Client: The target is the Nitrosopumilus output domain-containing protein from Nitrososphaera.

Target sequence: MEPDRARALEGIQRTLKGLLFTETEVFYFHLQNLGVGRDEILDKPEQFVRTIHDIFGKGSPLVEKTIISEISKELSVDPKSDLVEMIKSLRKGET

Starting minibinder: MSFMFKIISRKIKSGDDDFFKRNFDLEDIKILIEIVEEEKEAEEEEKELLKSALKEAYAEKAAQQ

A model of the two together, with the target as the first chain:
């Protein structure tokens, strides 16, 4: 596993834990229902964002912004305006 | 009770008030206030505490712009 991908994934998981605490497992349960394991978030960003929307509703853009900011800080890259595009840029940048 | 309300409550009660100013613009903070106001299962005292903290964060961020 590439170091930048591992750091991005850890940053995402840490962000979710910091937001949800003991309820983080509820998020991962919903993610799994869409066929995505917690270690597969970077591989299936559309399903990840779908889970965010299902759980956070009106607050979803704010959660996405928080996650984008964390990835940007973790990897020292410019933030994208869209979380799916942010994650896709990490995969393509690792060619 | 909504997950967003729980997040807001937890961040304010833990004393991480800068979290909101650091991560969100003025319009985002207004959305957070709306989420608190719309919560139906929280005590009014808690909702007022959270709204007060969010309005303070709004005012501080506006003063920096």
């Amino acid at each position: 596993m590439e170091p930048d991908r591992a750091r991005a994934l850890e940053g995402i998981q840490r962000t979710l834990k910091g937001l949800l605490f003991t309820e983080t497992e509820v998020f991962y349960f919903h993610l799994q229902n869409l066929g995505v394991g917690r270690d597969e978030i970077l591989d299936k960003p559309e399903q990840f964002v779908r889970t965010i929307h299902d759980i956070f509703g009106k607050g979803s853009p704010l959660v996405e912004k928080t996650i984008i900011s964390e990835i940007s800080k973790e990897l020292s890259v410019d933030p994208k305006s869209d979380l799916v595009e942010m994650i896709k840029s990490l995969r393509k940048g690792e060619t | 009770m909504s997950f967003m309300f729980k997040i807001i409550s937890r961040k304010i009660k833990s004393g991480d008030d800068d979290f909101f100013k650091r991560n969100f613009d003025l319009e985002d903070i207004k959305i957070l206030i709306e989420i608190v106001e719309e919560e139906k299962e929280a005590e009014e005292e808690e909702k007022e505490l959270l709204k007060s903290a969010l309005k303070e964060a709004y005012a501080e961020k506006a003063a920096q712009q």

Consultant: Every structure and binding effect discussed here is computed, not measured.

Client: The first step is F3M in the binder. What does F3 touch, and what happens?

Consultant: F3, in helix 1, rests against the target's L20, E23, V26, I55 and F56. Predicted binding is essentially unchanged, so the starting design remains the running best. M3 keeps these contacts except L20, and the binder's M4 reaches target V63. Methionine seems an adequate filler for this largely hydrophobic patch.

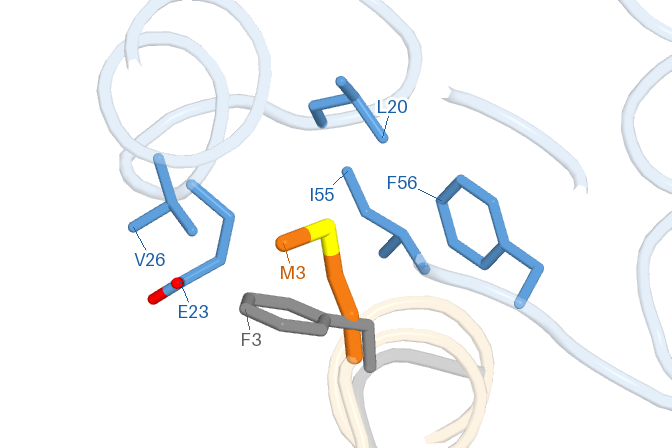
F3M, with the old side chain in gray, the new one in orange, and target L20, E23, V26, I55 and F56 in blue. These views use one predicted model apiece and draw its polar contacts as dashes; only those that persist from model to model count as bonds in the text.

Client: What about F3V+D28K?

Consultant: Along with F3, this replaces D28 in helix 3, which touches target L62 and forms a salt bridge with target K65. The variant is predicted to bind far worse, and it cannot be placed reliably on the target. Valine may be too short for the patch, and lysine may repel K65, but their effects cannot be separated.

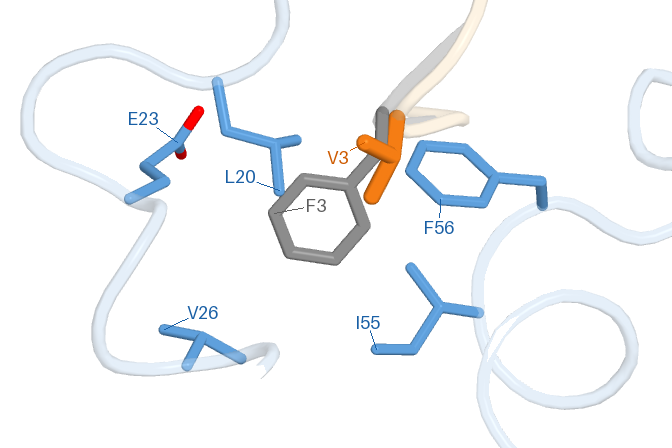
F3V, overlaid on the earlier design's pose, beside target L20, E23, V26, I55 and F56.

Client: And M4S+I35L?

Consultant: M4 in helix 1 lies on target F56 and G59, and I35 in helix 3 on target K58. The modelled interface deteriorates. L35 still meets K58, but S4 only grazes the target, and the salt bridge from binder D25 to target K65 is among the contacts lost. Removing methionine's hydrophobic bulk is a plausible cause, though I35L may contribute.

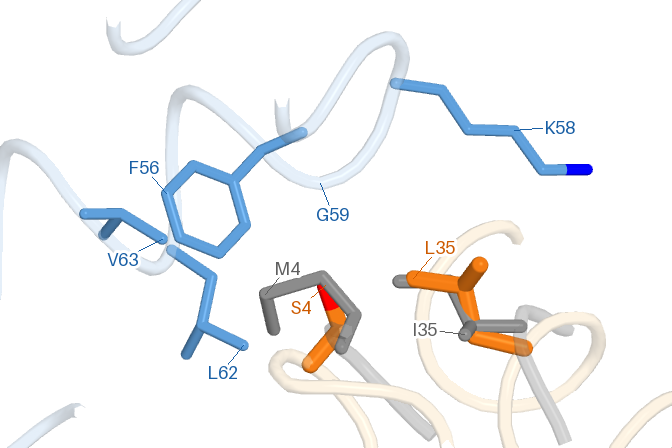
M4S+I35L with target F56, K58, G59, L62 and V63.

Client: How does M4W+K11D fare?

Consultant: M4 again starts on target F56 and G59, while K11, in the same helix, just brushes target G18. This pair is expected to hurt. W4 adds contacts with target L19, L62 and V63 and a hydrogen bond to the G59 backbone, while D11 has no lasting partner. However, binder R10 loses its hydrogen bond to the L19 backbone, and binder I7 leaves F56. The large ring may displace its neighbours, or the charge reversal may be costly.

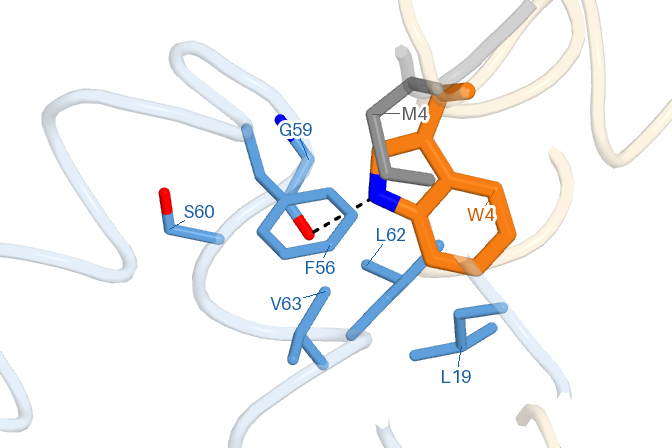
M4W among target L19, F56, G59, S60, L62 and V63.

Client: Next is F3M+I31L.

Consultant: F3 occupies its hydrophobic patch, and I31 in helix 3 leans on target K58 and L62. Predicted binding stays about level. M3 again lacks target L20, and L31 touches only L62. Both substitutions preserve hydrophobic character, which probably explains the tolerance.

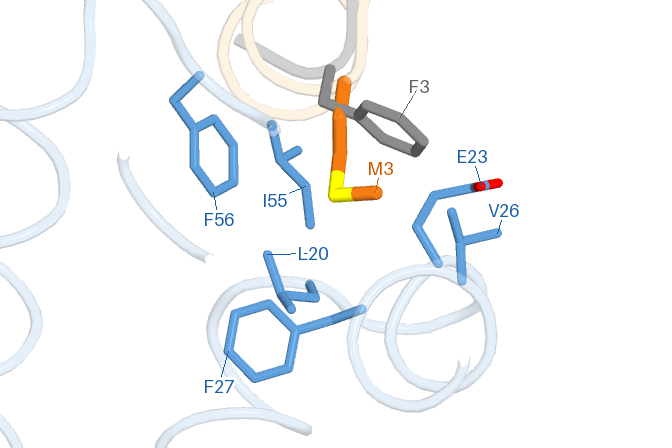
F3M with target L20, E23, V26, F27, I55 and F56.

Client: What does F3D+N23S do?

Consultant: It replaces the ring in that patch and also N23 in helix 2, which skims target K65 and S69. Predicted binding is greatly reduced, and no dependable bound arrangement emerges. Aspartate would put a negative charge among hydrophobic residues and near target E23, a likely penalty, although N23S is not tested separately.

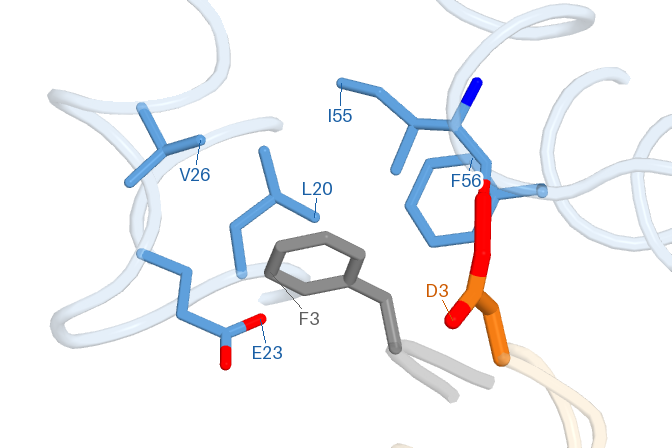
F3D with target L20, E23, V26, I55 and F56.

Client: And F3M+E43P?

Consultant: Unlike F3 in its patch, the binder's E43 sits in a loop with no stable target contact. The modelled interface is about as good as before. M3 touches target E23, V26, I55 and F56, and P43 stays off the target, in a loop that apparently accepts proline.

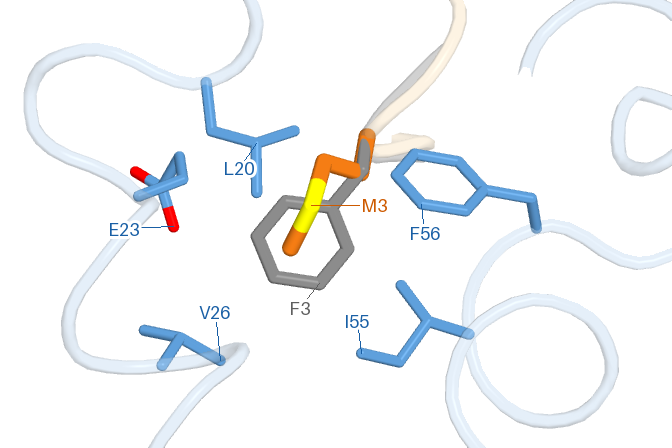
F3M beside target L20, E23, V26, I55 and F56.

Client: What happens with R10W+D25Q?

Consultant: R10 in helix 1 hydrogen-bonds to the backbone of target L19 and lies against target F21. D25, in a loop, pairs with target K65. The modelled interface deteriorates sharply, leaving the binder's placement uncertain. Tryptophan cannot reproduce arginine's hydrogen-bonding geometry, and neutral glutamine cannot form a salt bridge, so either loss could matter.

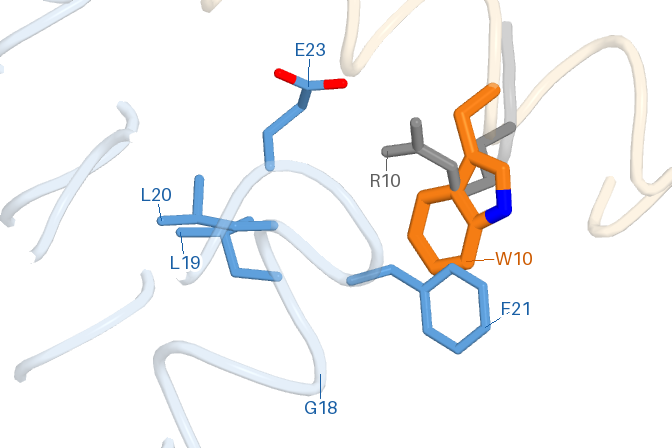
R10W with target G18, L19, L20, F21 and E23.

Client: How about F3M+F24N?

Consultant: F3 covers its usual patch, and the binder's loop residue F24 touches target L62. There is no appreciable change in predicted binding, and the starting design is still the running best. M3 meets target L20, E23, I55 and F56. N24 still reaches L62, suggesting that an aromatic ring is dispensable there.

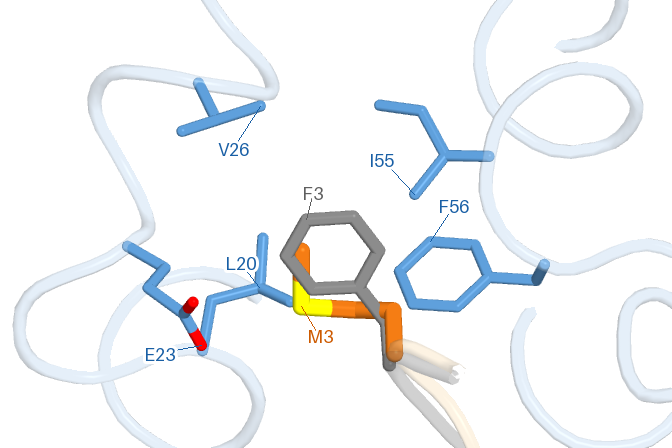
F3M against target L20, E23, V26, I55 and F56.

Client: What does I7V do?

Consultant: I7, in helix 1, contacts target L19 and F56. The variant is predicted to bind better and becomes the running best. V7 keeps L19 and gives up F56, so the contacts alone do not explain the gain. Perhaps a smaller hydrophobic side chain lets the helix settle more comfortably.

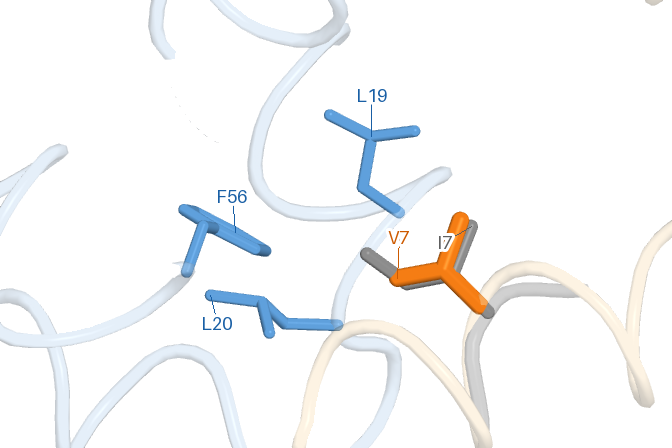
I7V with target L19, L20 and F56.

Client: With V7 in place, what about F3M+D18E?

Consultant: F3 still touches target L20, E23, V26, I55 and F56, while D18 in helix 2 has no regular partner on the target. Predicted binding is improved, and both substitutions are carried forward. M3 holds the patch apart from V26, E18 stays out of contact, and binder F19 now meets target L19. That added hydrophobic contact may help, but neither substitution can take sole credit.

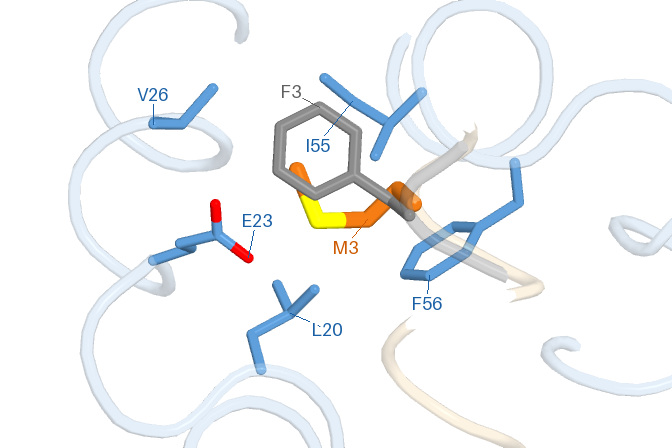
F3M amid target L20, E23, V26, I55 and F56.

Client: Next is E38R.

Consultant: E38 in helix 3 forms a salt bridge with target K58. The substitution is expected to hurt badly. R38 puts a positive charge near that lysine, which also loses its salt bridge with binder E34 and its contact with binder I31. As this is the only substitution, charge repulsion is a strong candidate for the cause.

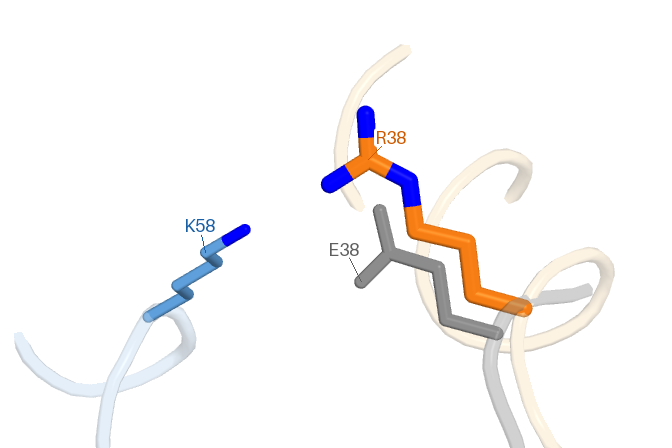
E38R beside target K58.

Client: And M3N+D28M?

Consultant: M3 sits on target L20, E23, I55 and F56, while D28 touches target L62 and pairs with target K65. The variant is predicted to bind much worse, with no trustworthy bound structure. Asparagine is probably too small and polar for the patch, and methionine removes the charge facing K65. Either or both may be responsible.

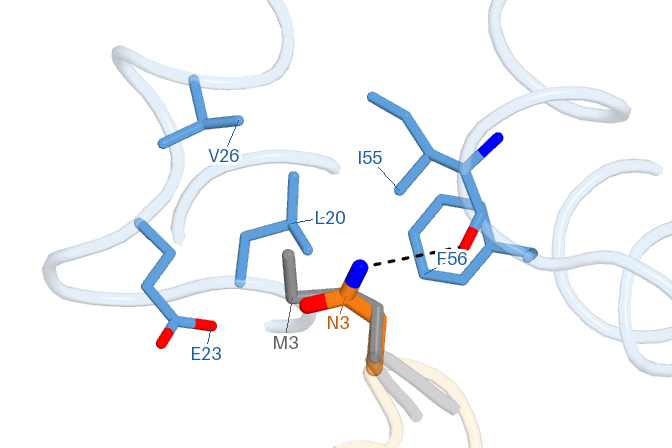
M3N with target L20, E23, V26, I55 and F56.

Client: How does M3F+S9A fare?

Consultant: M3 starts with those same contacts, and S9 in helix 1 has no persistent ones. Predicted binding is reduced. F3 regains target V26 and A9 stays clear of the target, so the contacts offer no explanation. Phenylalanine and methionine look interchangeable in the starting design, so the cost may come from S9A or from the changed surroundings of position 3.

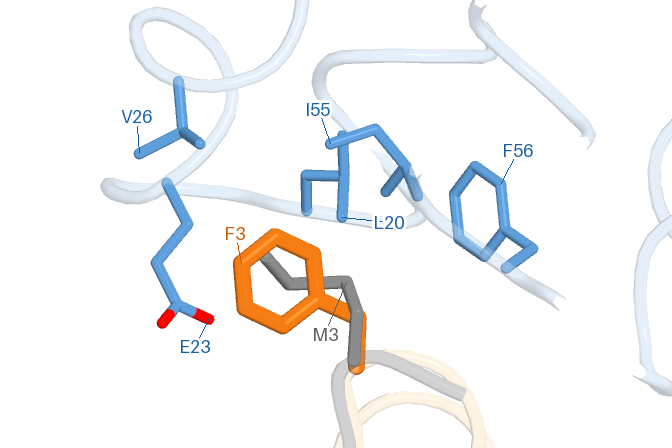
M3F with target L20, E23, V26, I55 and F56.

Client: What about K6R+R10N?

Consultant: In helix 1, K6 forms a salt bridge with target E23, while R10 touches target F21 and hydrogen-bonds to the backbone of target L19 and L20. The modelled interface deteriorates severely. R6 preserves the salt bridge, but N10 makes no sustained contact, and binder M3 shifts from target L20 to V26. Losing arginine's reach at position 10 seems the likelier cause, though it is not isolated.

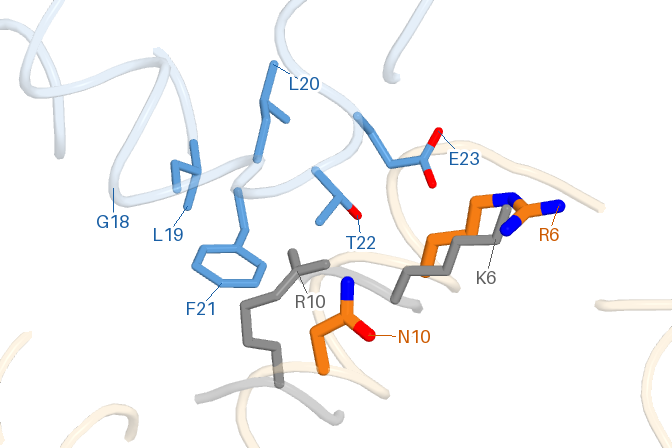
K6R+R10N with target G18, L19, L20, F21, T22 and E23.

Client: What happens with F5Y+I31L?

Consultant: F5 in helix 1 does not engage the target consistently, and I31 rests on target K58 and L62. The pair is expected to help, and it joins the running best. Y5 remains out of contact and L31 keeps the same partners, so the reason is unclear. I31L also appears in a neutral step earlier, which cautions against crediting it alone.

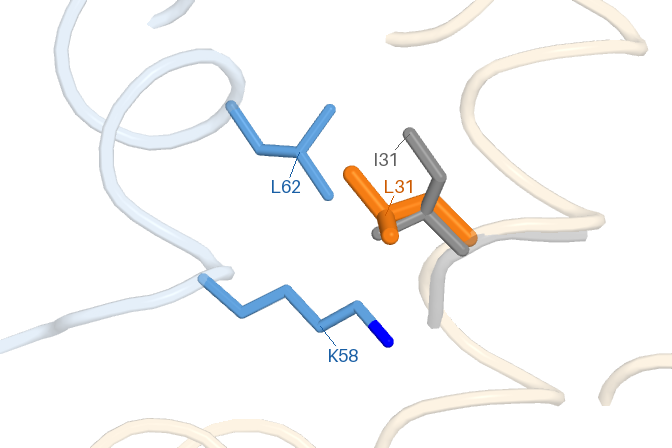
I31L with target K58 and L62.

Client: And E27D+A57V?

Consultant: Neither E27 in helix 3 nor A57 in helix 4 has a stable contact with the target. The modelled interface improves, making this the running best. The new residues also stay off the target, but binder M4 gains a contact with target L62. A small adjustment of the binder's helices could be involved, arising from either substitution.

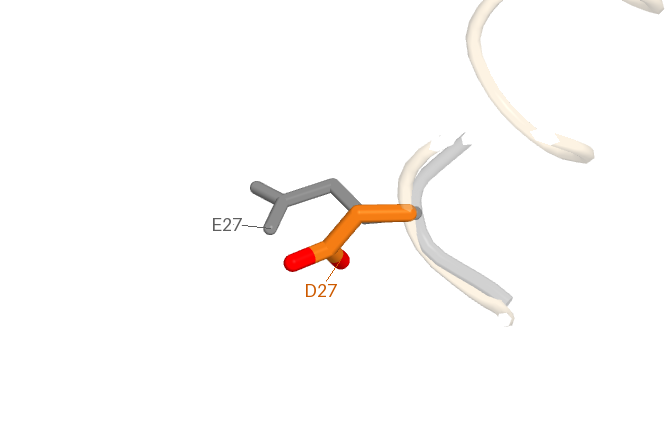
E27D, with no target residue near enough to draw.

Client: What does E43P do alone?

Consultant: E43 still lies in its loop without a target partner. Predicted binding is about the same, so the substitution is not kept. P43 makes no lasting contact either, in line with its earlier tolerance alongside F3M.

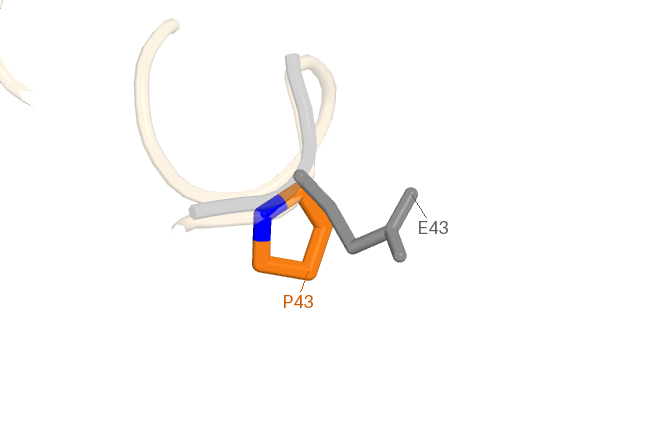
E43P, with no target residue within drawing range.

Client: And K13S?

Consultant: K13, in helix 1, has no consistent contact with the target. The variant is predicted to bind about equally well, and the running best stands. S13 is likewise unengaged, so this charge seems to matter little to the interface.

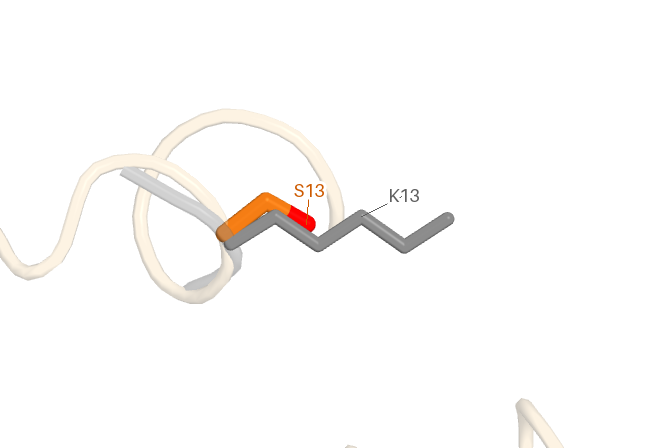
K13S, with no target residue close enough to show.

Client: Which design is best overall?

Consultant: It carries F3M+F5Y+I7V+D18E+E27D+I31L+A57V. It is predicted to bind far better than the starting design, and its interface is modelled with confidence.

Final sequence: MSMMYKVISRKIKSGDDEFFKRNFDLDDIKLLIEIVEEEKEAEEEEKELLKSALKEVYAEKAAQQ

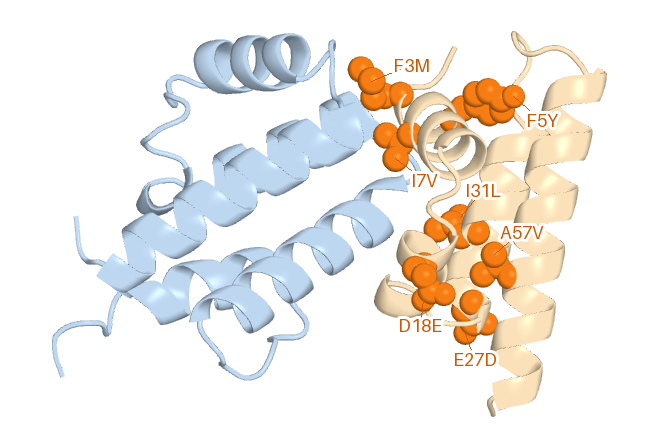
The whole final complex, with the target in pale blue, the binder in pale orange, and side chains that differ from the start as orange spheres.

Client: What does this target want from a binder?

Consultant: The predictions favor a hydrophobic centre flanked by complementary charges, supplied mostly by binder helices 1 and 3. Position 3 suits a sizeable nonpolar residue against target L20, I55 and F56: methionine in the final design, though phenylalanine does as well at the start. Methionine at 4 covers target G59, L62 and V63, and valine is preferred to isoleucine at 7, beside target L19. Binder F19, F24, L31, L32 and I35 extend the packing, although position 24 also tolerates asparagine.

Around that centre, they favor a positive residue at 6 for target E23 and arginine at 10 against target F21. Acidic residues at 25 and 28 face target K65, and those at 34 and 38 face target K58.

The clearest thing to avoid is a positive charge at 38. Paired substitutions also argue, less directly, against small or polar residues at 3, serine or tryptophan at 4, replacing R10, and removing the acids facing K65. Extra contacts do not by themselves improve predicted binding, and positions away from the interface may still influence the fit.